# Shaping a minibinder for an AbiEii/AbiGii toxin

The target is a bacterial nucleotidyl transferase of the AbiEii/AbiGii toxin family.

Target sequence: MNMKTLAEKIETIIKRNIATTRMRDFYDVYILYKLYEEKINIETLKEAIKNTSRKRNSQKDMDDYDEILEDIITDEYLRQNWENYLRDNPYVGDLLFDETINVLSEILNSIYK

Starting minibinder, 74 residues: HKSLPERLSENDYNEVAPFLSEEEKQLFKEFFAKFNKEFLERAEEEGLTEEQIENEVELALLTFMHWISRRRAQ

Modelled complex:
Amino acid sequence: MNMKTLAEKIETIIKRNIATTRMRDFYDVYILYKLYEEKINIETLKEAIKNTSRKRNSQKDMDDYDEILEDIITDEYLRQNWENYLRDNPYVGDLLFDETINVLSEILNSIYK
Amino acid sequence: HKSLPERLSENDYNEVAPFLSEEEKQLFKEFFAKFNKEFLERAEEEGLTEEQIENEVELALLTFMHWISRRRAQ
């Protein structure tokens, strides 16, 4: 189980905000969380996220995750990119962009709320 | 000369290939060819460590095996 990888992907998504272009990061967070949900130690993940955000100077972005995720989920360019990603990558199946954002929100609510 | 992601995915292939059908072996090849191409560019641009590369290859294998599991259940 690699909490550092999960933390880095979450931090990258939040830091880049609507400028994010790597749809795979959304899938990776979703699949890591779903497959390891019962094994994820939330305190370990919290420490990993805080360490990553400190090293990358994104602490203020992480504090604003609620607003940032709301901006991401409503961005029409990102939604189109997700549809292109689905079309190009059969392993994603029918996963909705909203489902990936819900996972991000669930994780970050557990850490910051 | 094969990049680190290519060498790592070949090792994973050798470990799982006895358990894959011929169709699934072809899917592995296509999946990891795309992954290796895209990820090599990212790894170079971002200066990823060998540990980070190893973690991404492991995640790619997890993704592939999960996909295969779903296909088998259909």
């Amino acid at each position: 189980m690699n909490m550092k990888t999960l933390a880095e992907k979450i931090e990258t998504i939040i830091k880049r905000n609507i400028a994010t272009t790597r749809m795979r990061d959304f899938y990776d967070v979703y699949i890591l969380y779903k497959l390891y949900e019962e094994k994820i130690n939330i305190e370990t993940l919290k420490e990993a996220i805080k360490n990553t955000s400190r090293k990358r100077n994104s602490q203020k972005d992480m504090d604003d995750y609620d607003e940032i995720l709301e901006d991401i989920i409503t961005d029409e360019y990102l939604r189109q990119n997700w549809e292109n990603y689905l079309r190009d990558n059969p392993y994603v199946g029918d996963l909705l962009f909203d489902e990936t954002i819900n996972v991000l929100s669930e994780i970050l609510n557990s850490i910051y709320k | 000369h094969k990049s680190l992601p290519e060498r790592l995915s070949e090792n994973d292939y050798n470990e799982v290939a006895p358990f894959l059908s011929e169709e699934e072996k072809q899917l592995f090849k296509e999946f990891f060819a795309k992954f290796n191409k895209e990820f090599l560019e990212r790894a170079e641009e971002e200066g990823l460590t060998e540990e980070q590369i190893e973690n991404e290859v492991e995640l790619a294998l997890l993704t592939f095996m999960h996909w295969i599991s779903r296909r088998r259940a259909q």

The site is mostly helical. It includes basic target residues (K4, K9, R22, R24, K34), acidic ones (D25, D28), a hydrophobic patch (Y27, I31, L32, L35, Y36) and P90 and Y91. The binder faces it with helices 2 and 3.

All structures and binding changes here are computational predictions, not observations. Each step alters the parent sequence, the best design so far. Residues belong to the binder unless assigned to the target.

## Step 1: F31Y and A60L

Problem: F31, in helix 2, rests against target Y91, and A60, in helix 3, grazes target R24. Do F31Y and A60L give better affinity than the parent sequence has?

Solution: No, predicted affinity is far poorer. Y31 keeps the packing and adds a hydrogen bond to target R24, which L60 only grazes. These contacts do not explain the loss.

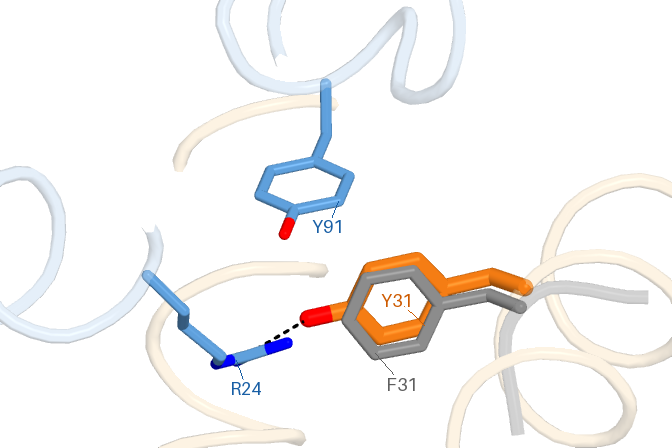
F31Y beside target R24 and Y91, with the old side chain gray, the new one orange and target residues blue. Throughout, dashed lines are the polar contacts of just the one model drawn; the description keeps to bonds found in a majority of the models.

## Step 2: E56D and L59S

Problem: In helix 3, E56 forms a salt bridge with target K9, and L59 lies against target K9, D28 and L32. Do E56D and L59S weaken the interaction?

Solution: Yes, the modelled interaction weakens greatly, and no reliable bound arrangement emerges. A shorter acid and lost hydrophobic surface could both contribute.

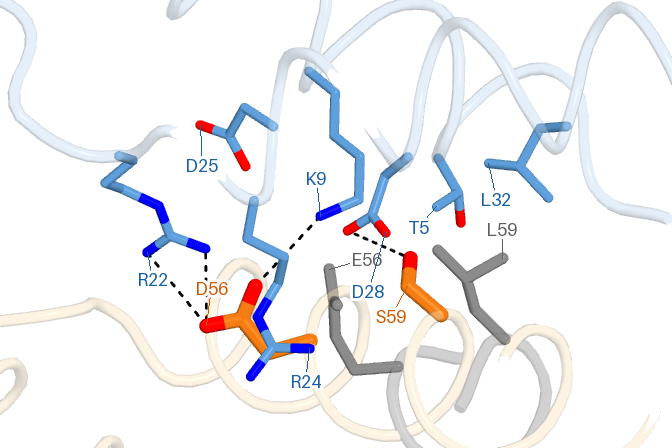
L59S and E56D near target K9, D28 and L32.

## Step 3: F31Y and R42Y

Problem: F31 touches target Y91. R42, in helix 2, leans on target R22, near the positive charges of that residue and target K9. Are F31Y and R42Y neutral for binding?

Solution: No, they are predicted to be beneficial, and both enter the parent sequence. Y31 hydrogen-bonds to target R24. Y42 packs against target R22, whose salt bridge moves from binder E46 to E56. Relieving repulsion while preserving packing probably helps, and A60L now looks the likelier problem in step 1.

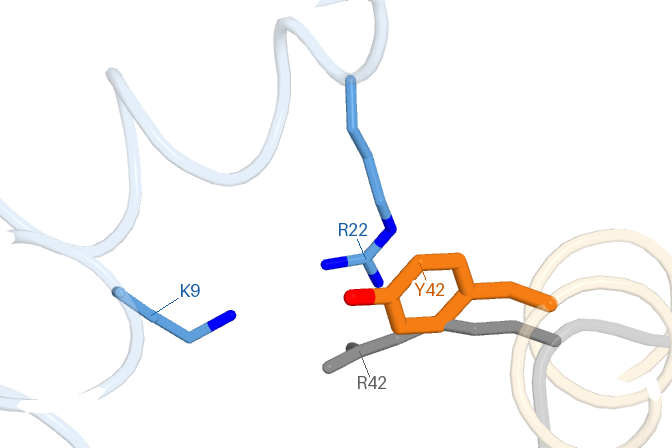
R42Y beside target K9 and R22.

## Step 4: Y31F and T63L

Problem: Y31 contacts target R24 and Y91, while T63, in helix 3, sits against target Y27 and Y91. Do Y31F and T63L improve affinity?

Solution: No, computed affinity is much poorer. F31 lacks the hydroxyl that bonds to target R24, and L63 exchanges target Y91 for target I31. Either lost contact may matter.

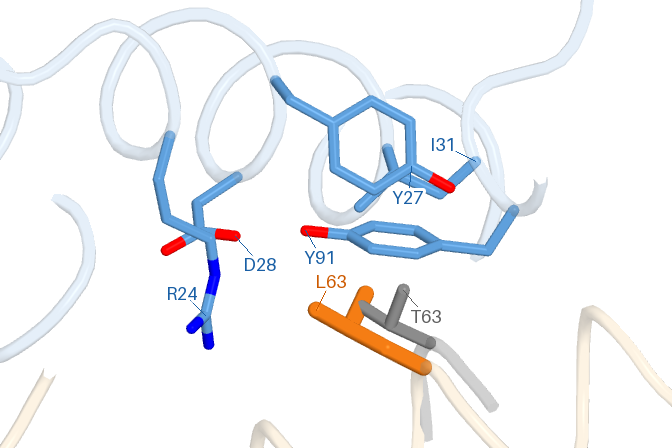
T63L among target Y27, I31 and Y91.

## Step 5: E56Y and A60K

Problem: E56 bridges target K9 and R22, and A60 brushes target R24. Do E56Y and A60K weaken the interaction?

Solution: Yes, predicted binding falls sharply, leaving the binder's placement uncertain. Removing an acid and adding a base plausibly suits these positive neighbours poorly.

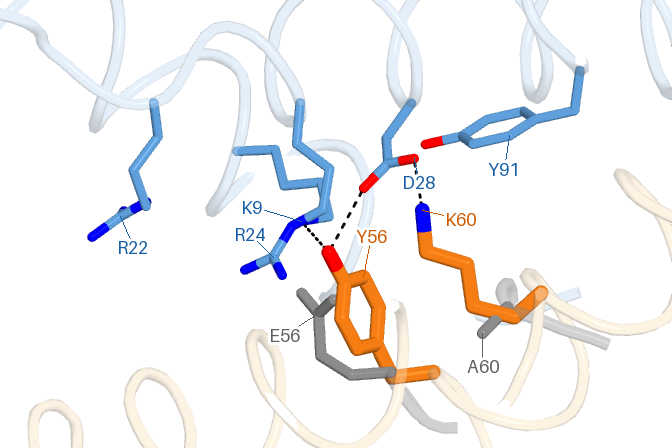
E56Y and A60K near target K9, R22 and R24.

## Step 6: Y31V and Y42W

Problem: Y31 engages target R24 and Y91, and Y42 rests on target R22. Are Y31V and Y42W neutral?

Solution: No, they are strongly detrimental in the model, which finds no dependable complex. Valine offers neither ring nor hydroxyl, and tryptophan may be too bulky.

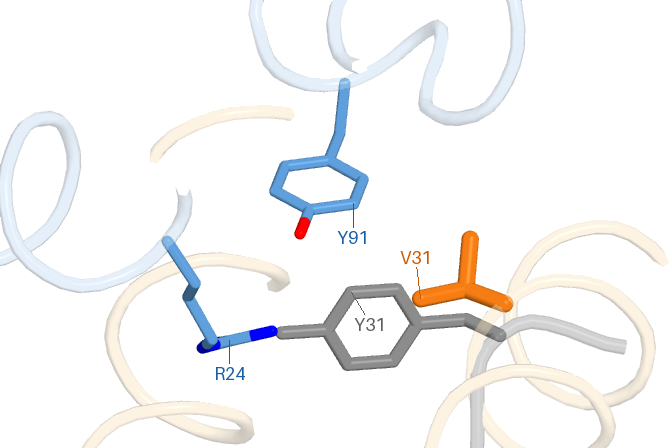
Y31V beside target R24 and Y91.

## Step 7: F35A and Q52F

Problem: F35, in helix 2, packs against target R24, and Q52, in helix 3, hydrogen-bonds to target E8. Do F35A and Q52F give better affinity?

Solution: No, expected affinity is far poorer. A35 hardly reaches target R24, F52 finds no lasting partner, and E56 loses its bridge to target R22. New contacts from E38 to target R24 and Y85 apparently cannot compensate.

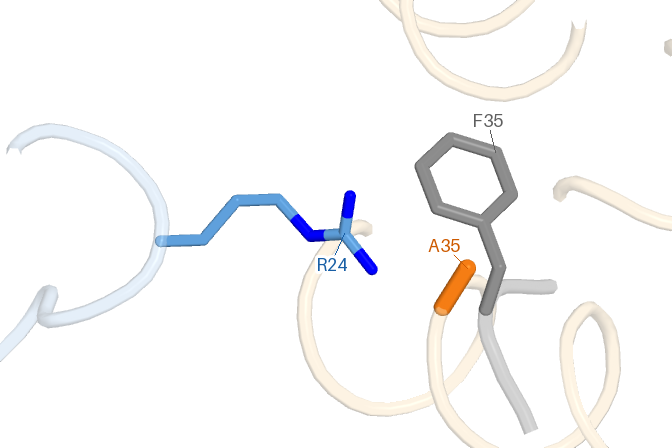
F35A beside target R24.

## Step 8: L59N and R70Q

Problem: L59 touches target D28 and L32. R70, further along helix 3, hydrogen-bonds to the backbone of target Y91. Do L59N and R70Q weaken the interaction?

Solution: Yes, the predicted interaction weakens. N59 still touches target L32 and hydrogen-bonds to target D28, but Q70 and T63 both lose target Y91, and N55 loses its bond to target T5. The losses seem to outweigh the gains.

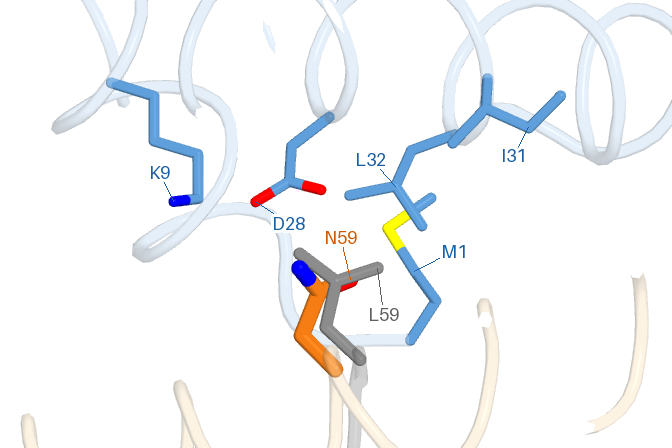
L59N near target D28 and L32.

## Step 9: L59V and H66D

Problem: L59 meets target D28 and L32, while H66, in helix 3, lies on target I31 and L35. Are L59V and H66D neutral?

Solution: No, they benefit computed binding, and both join the parent sequence. V59 keeps leucine's partners, and D66 touches target I31 while forming a salt bridge with target K34. E51 also pairs with target K4, and N55 settles against target T5. The new charge pairing and a closer fit around valine may both help.

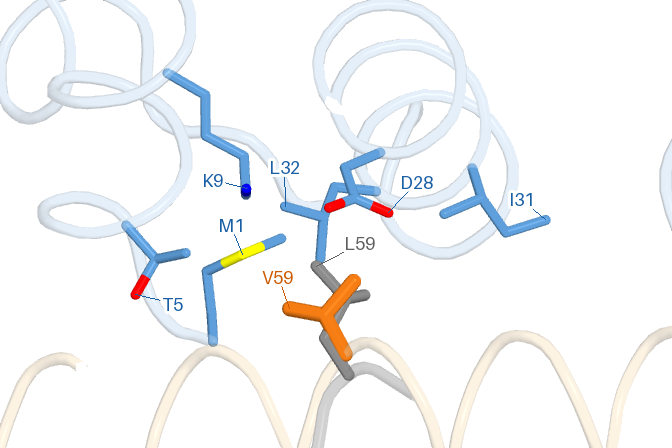
L59V near target T5, D28 and L32.

## Step 10: Q52K and V59Q

Problem: Q52 now only skims target E8 and R56, and V59 contacts target D28 and L32. Do Q52K and V59Q raise affinity?

Solution: No, predicted affinity is far poorer, with no trustworthy binding position. Long, polar glutamine may fit badly in valine's place, though the lysine could also contribute.

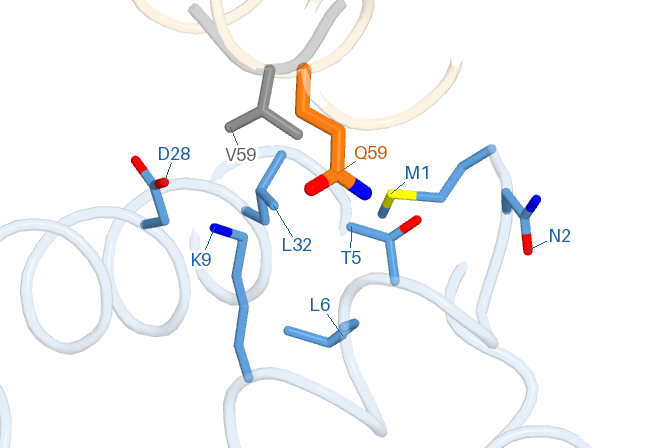
V59Q near target K9, D28 and L32.

## Step 11: Y42D and E58H

Problem: Y42 leans on target R22, while E58, in helix 3, has no stable target partner. Do Y42D and E58H weaken the interaction?

Solution: Yes, modelled binding weakens greatly. D42 loses contact, H58 only grazes target Y36, and target R22 switches from binder E56 back to E46. The tyrosine may therefore help position that arginine.

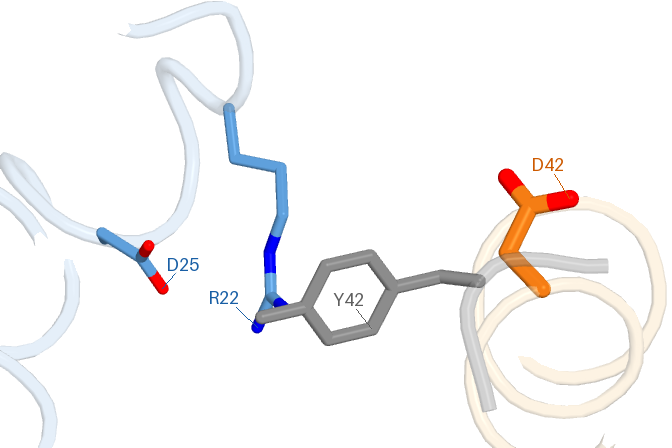
Y42D beside target R22 and D25.

## Step 12: Y42R and E56H

Problem: Y42 touches target R22, and E56 pairs with target K9 and R22. Are Y42R and E56H neutral?

Solution: No, they are predicted to be detrimental. R42 bridges to target D25 but sits near positive target K9 and R22, while H56 only hydrogen-bonds to target K9. New bridges from E45 and E46 to target R22 seem insufficient to repay this.

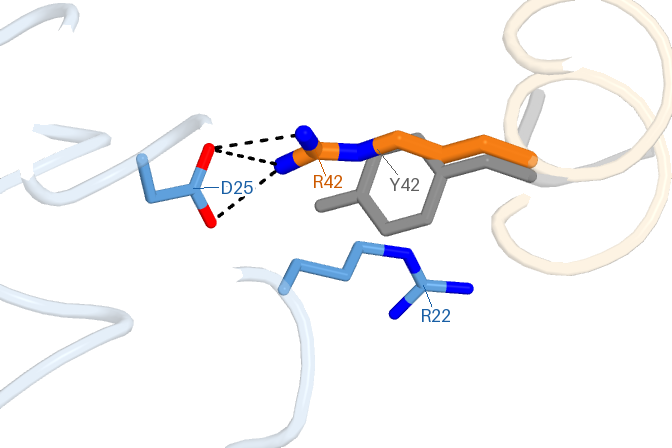
Y42R beside target R22 and D25.

## Step 13: K34T and E56G

Problem: The binder's K34, in helix 2, brushes target D88 and N89, and E56 bridges target K9 and R22. Do K34T and E56G give better affinity?

Solution: No, computed affinity is poorer. Neither new residue holds a contact, and the bridges to target K4 and K34 disappear. E38 picks up target R22, probably only a partial replacement.

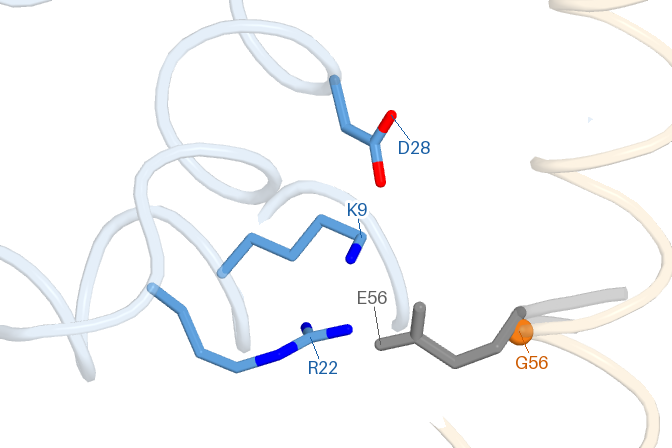
E56G near target K9, R22 and D28.

## Step 14: V59I and D66A

Problem: V59 rests on target D28 and L32, and D66 engages target I31 and K34. Do V59I and D66A weaken the interaction?

Solution: Yes, it is expected to weaken. I59 retains valine's partners, but A66 has no steady contact and E51 loses target K4. The missing salt bridges are a plausible cause, although isoleucine's extra bulk may contribute.

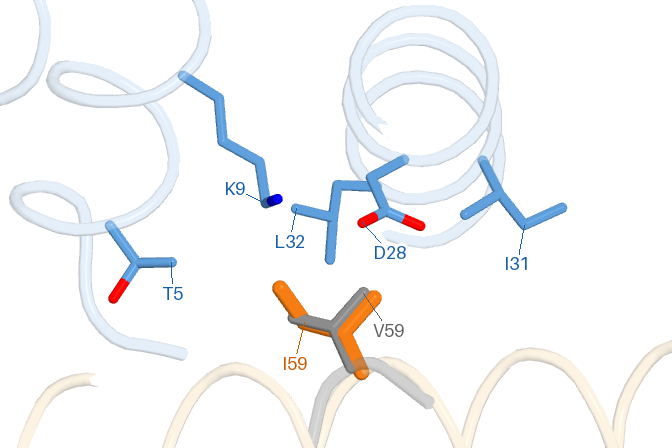
V59I near target D28, I31 and L32.

## Step 15: N55D and A60V

Problem: N55, in helix 3, hydrogen-bonds to target N2 and T5, and A60 skims target R24. Are N55D and A60V neutral?

Solution: No, they are highly detrimental to predicted binding. D55 loses those bonds, perhaps because its side chain cannot donate any. V60 still only skims target R24, but F35 loses its packing there, suggesting that bulk at position 60 disturbs the fit.

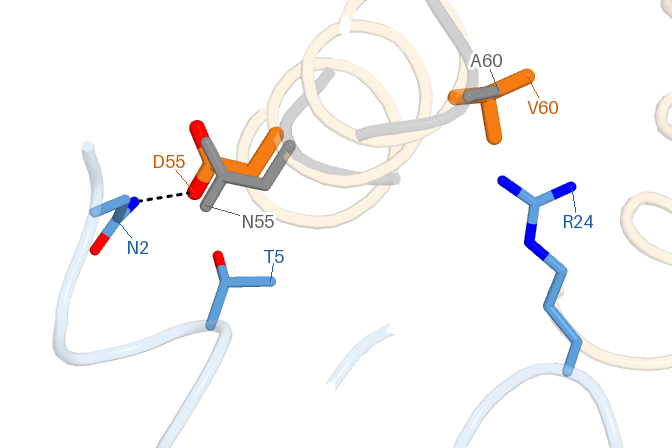
N55D and A60V with target N2, T5 and R24.

## Step 16: Y42D and E56K

Problem: Y42 lies against target R22, and E56 pairs with target K9 and R22 close to acidic target D25 and D28. Do Y42D and E56K improve affinity?

Solution: No, modelled affinity is much poorer. D42 gains a salt bridge with target R22, but K56 faces positive target K9 and R22, likely turning attraction into repulsion.

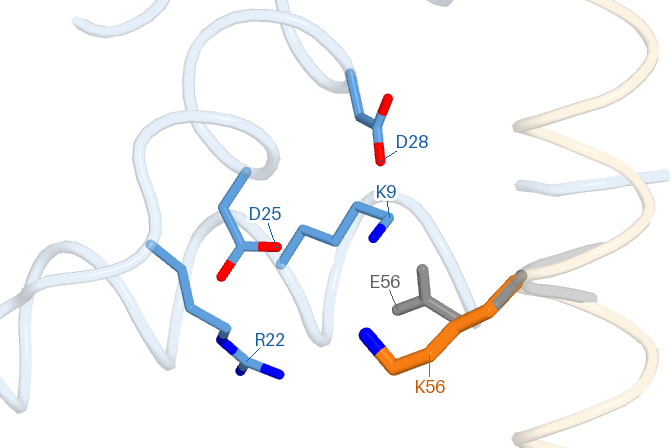
E56K among target K9, R22, D25 and D28.

## Step 17: Y31S and K34R

Problem: Y31 contacts target R24 and Y91, and binder K34 lightly touches target D88 and N89. Do Y31S and K34R weaken the interaction?

Solution: Yes, predicted binding drops steeply. R34 hydrogen-bonds to the backbone of target D88, but S31 loses tyrosine's contacts and D66 loses its bridge to target K34. Serine's hydroxyl probably cannot reach far enough.

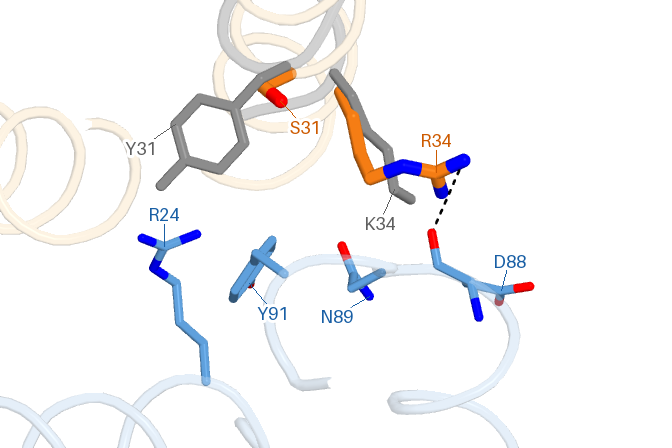
K34R and Y31S with target R24, D88, N89 and Y91.

## Step 18: K34L and V59P

Problem: Binder K34 grazes target D88 and N89, and V59 meets target D28 and L32. Are K34L and V59P neutral?

Solution: No, they are computed to be severely detrimental, and no convincing complex forms. Proline lacks a backbone amide hydrogen and may distort helix 3, though its effect is not separated from leucine's.

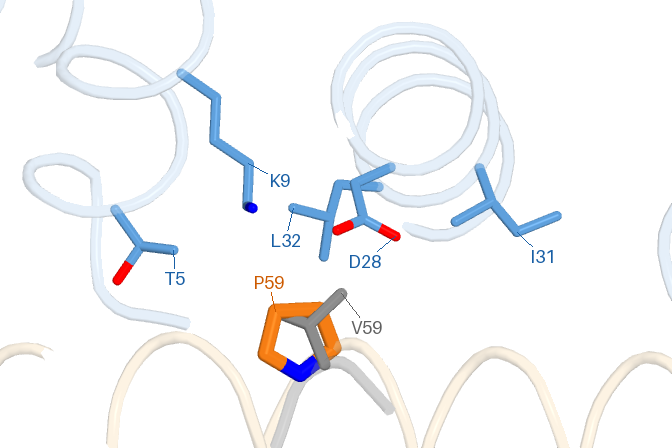
V59P near target D28, I31 and L32.

## What this target wants from a binder

The best design carries the substitutions F31Y, R42Y, L59V and H66D, and its predicted binding is far better than that of the start.

Final sequence: HKSLPERLSENDYNEVAPFLSEEEKQLFKEYFAKFNKEFLEYAEEEGLTEEQIENEVEVALLTFMDWISRRRAQ

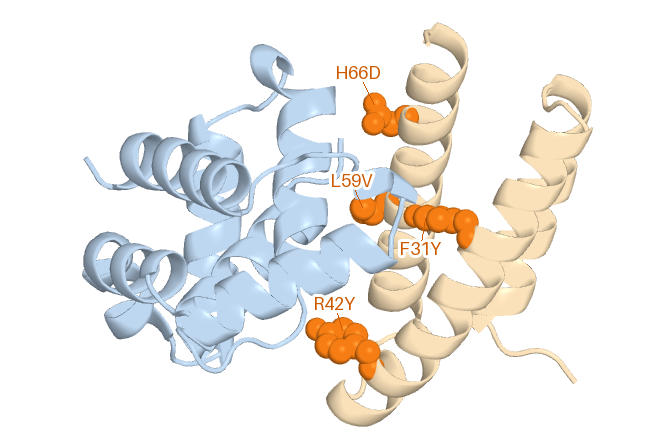
The final complex, with the target pale blue, the binder pale orange and the substituted side chains as orange spheres.

Because substitutions come in pairs, individual preferences are inferences. On helix 2, the predictions favor aromatic residues against the target's arginines: Y31 bonding to target R24 while touching target Y91, F35 against target R24, and Y42 against target R22.

On helix 3, they favor acids facing basic residues: E51 for target K4, E56 for target K9 and R22, and D66 for target K34. Between these, N55 offers an amide to target N2 and T5, and compact, nonpolar V59 meets target L32. T63 packs against target Y27 and Y91, and R70 bonds to the latter's backbone. L62 and W67, never varied, cover target L35 and Y36, and target P90 and Y91, respectively.

The predictions favor avoiding small side chains at binder positions 31 and 35, charge at 42, loss of glutamate at 56, polar residues or proline at 59, and added bulk at 60.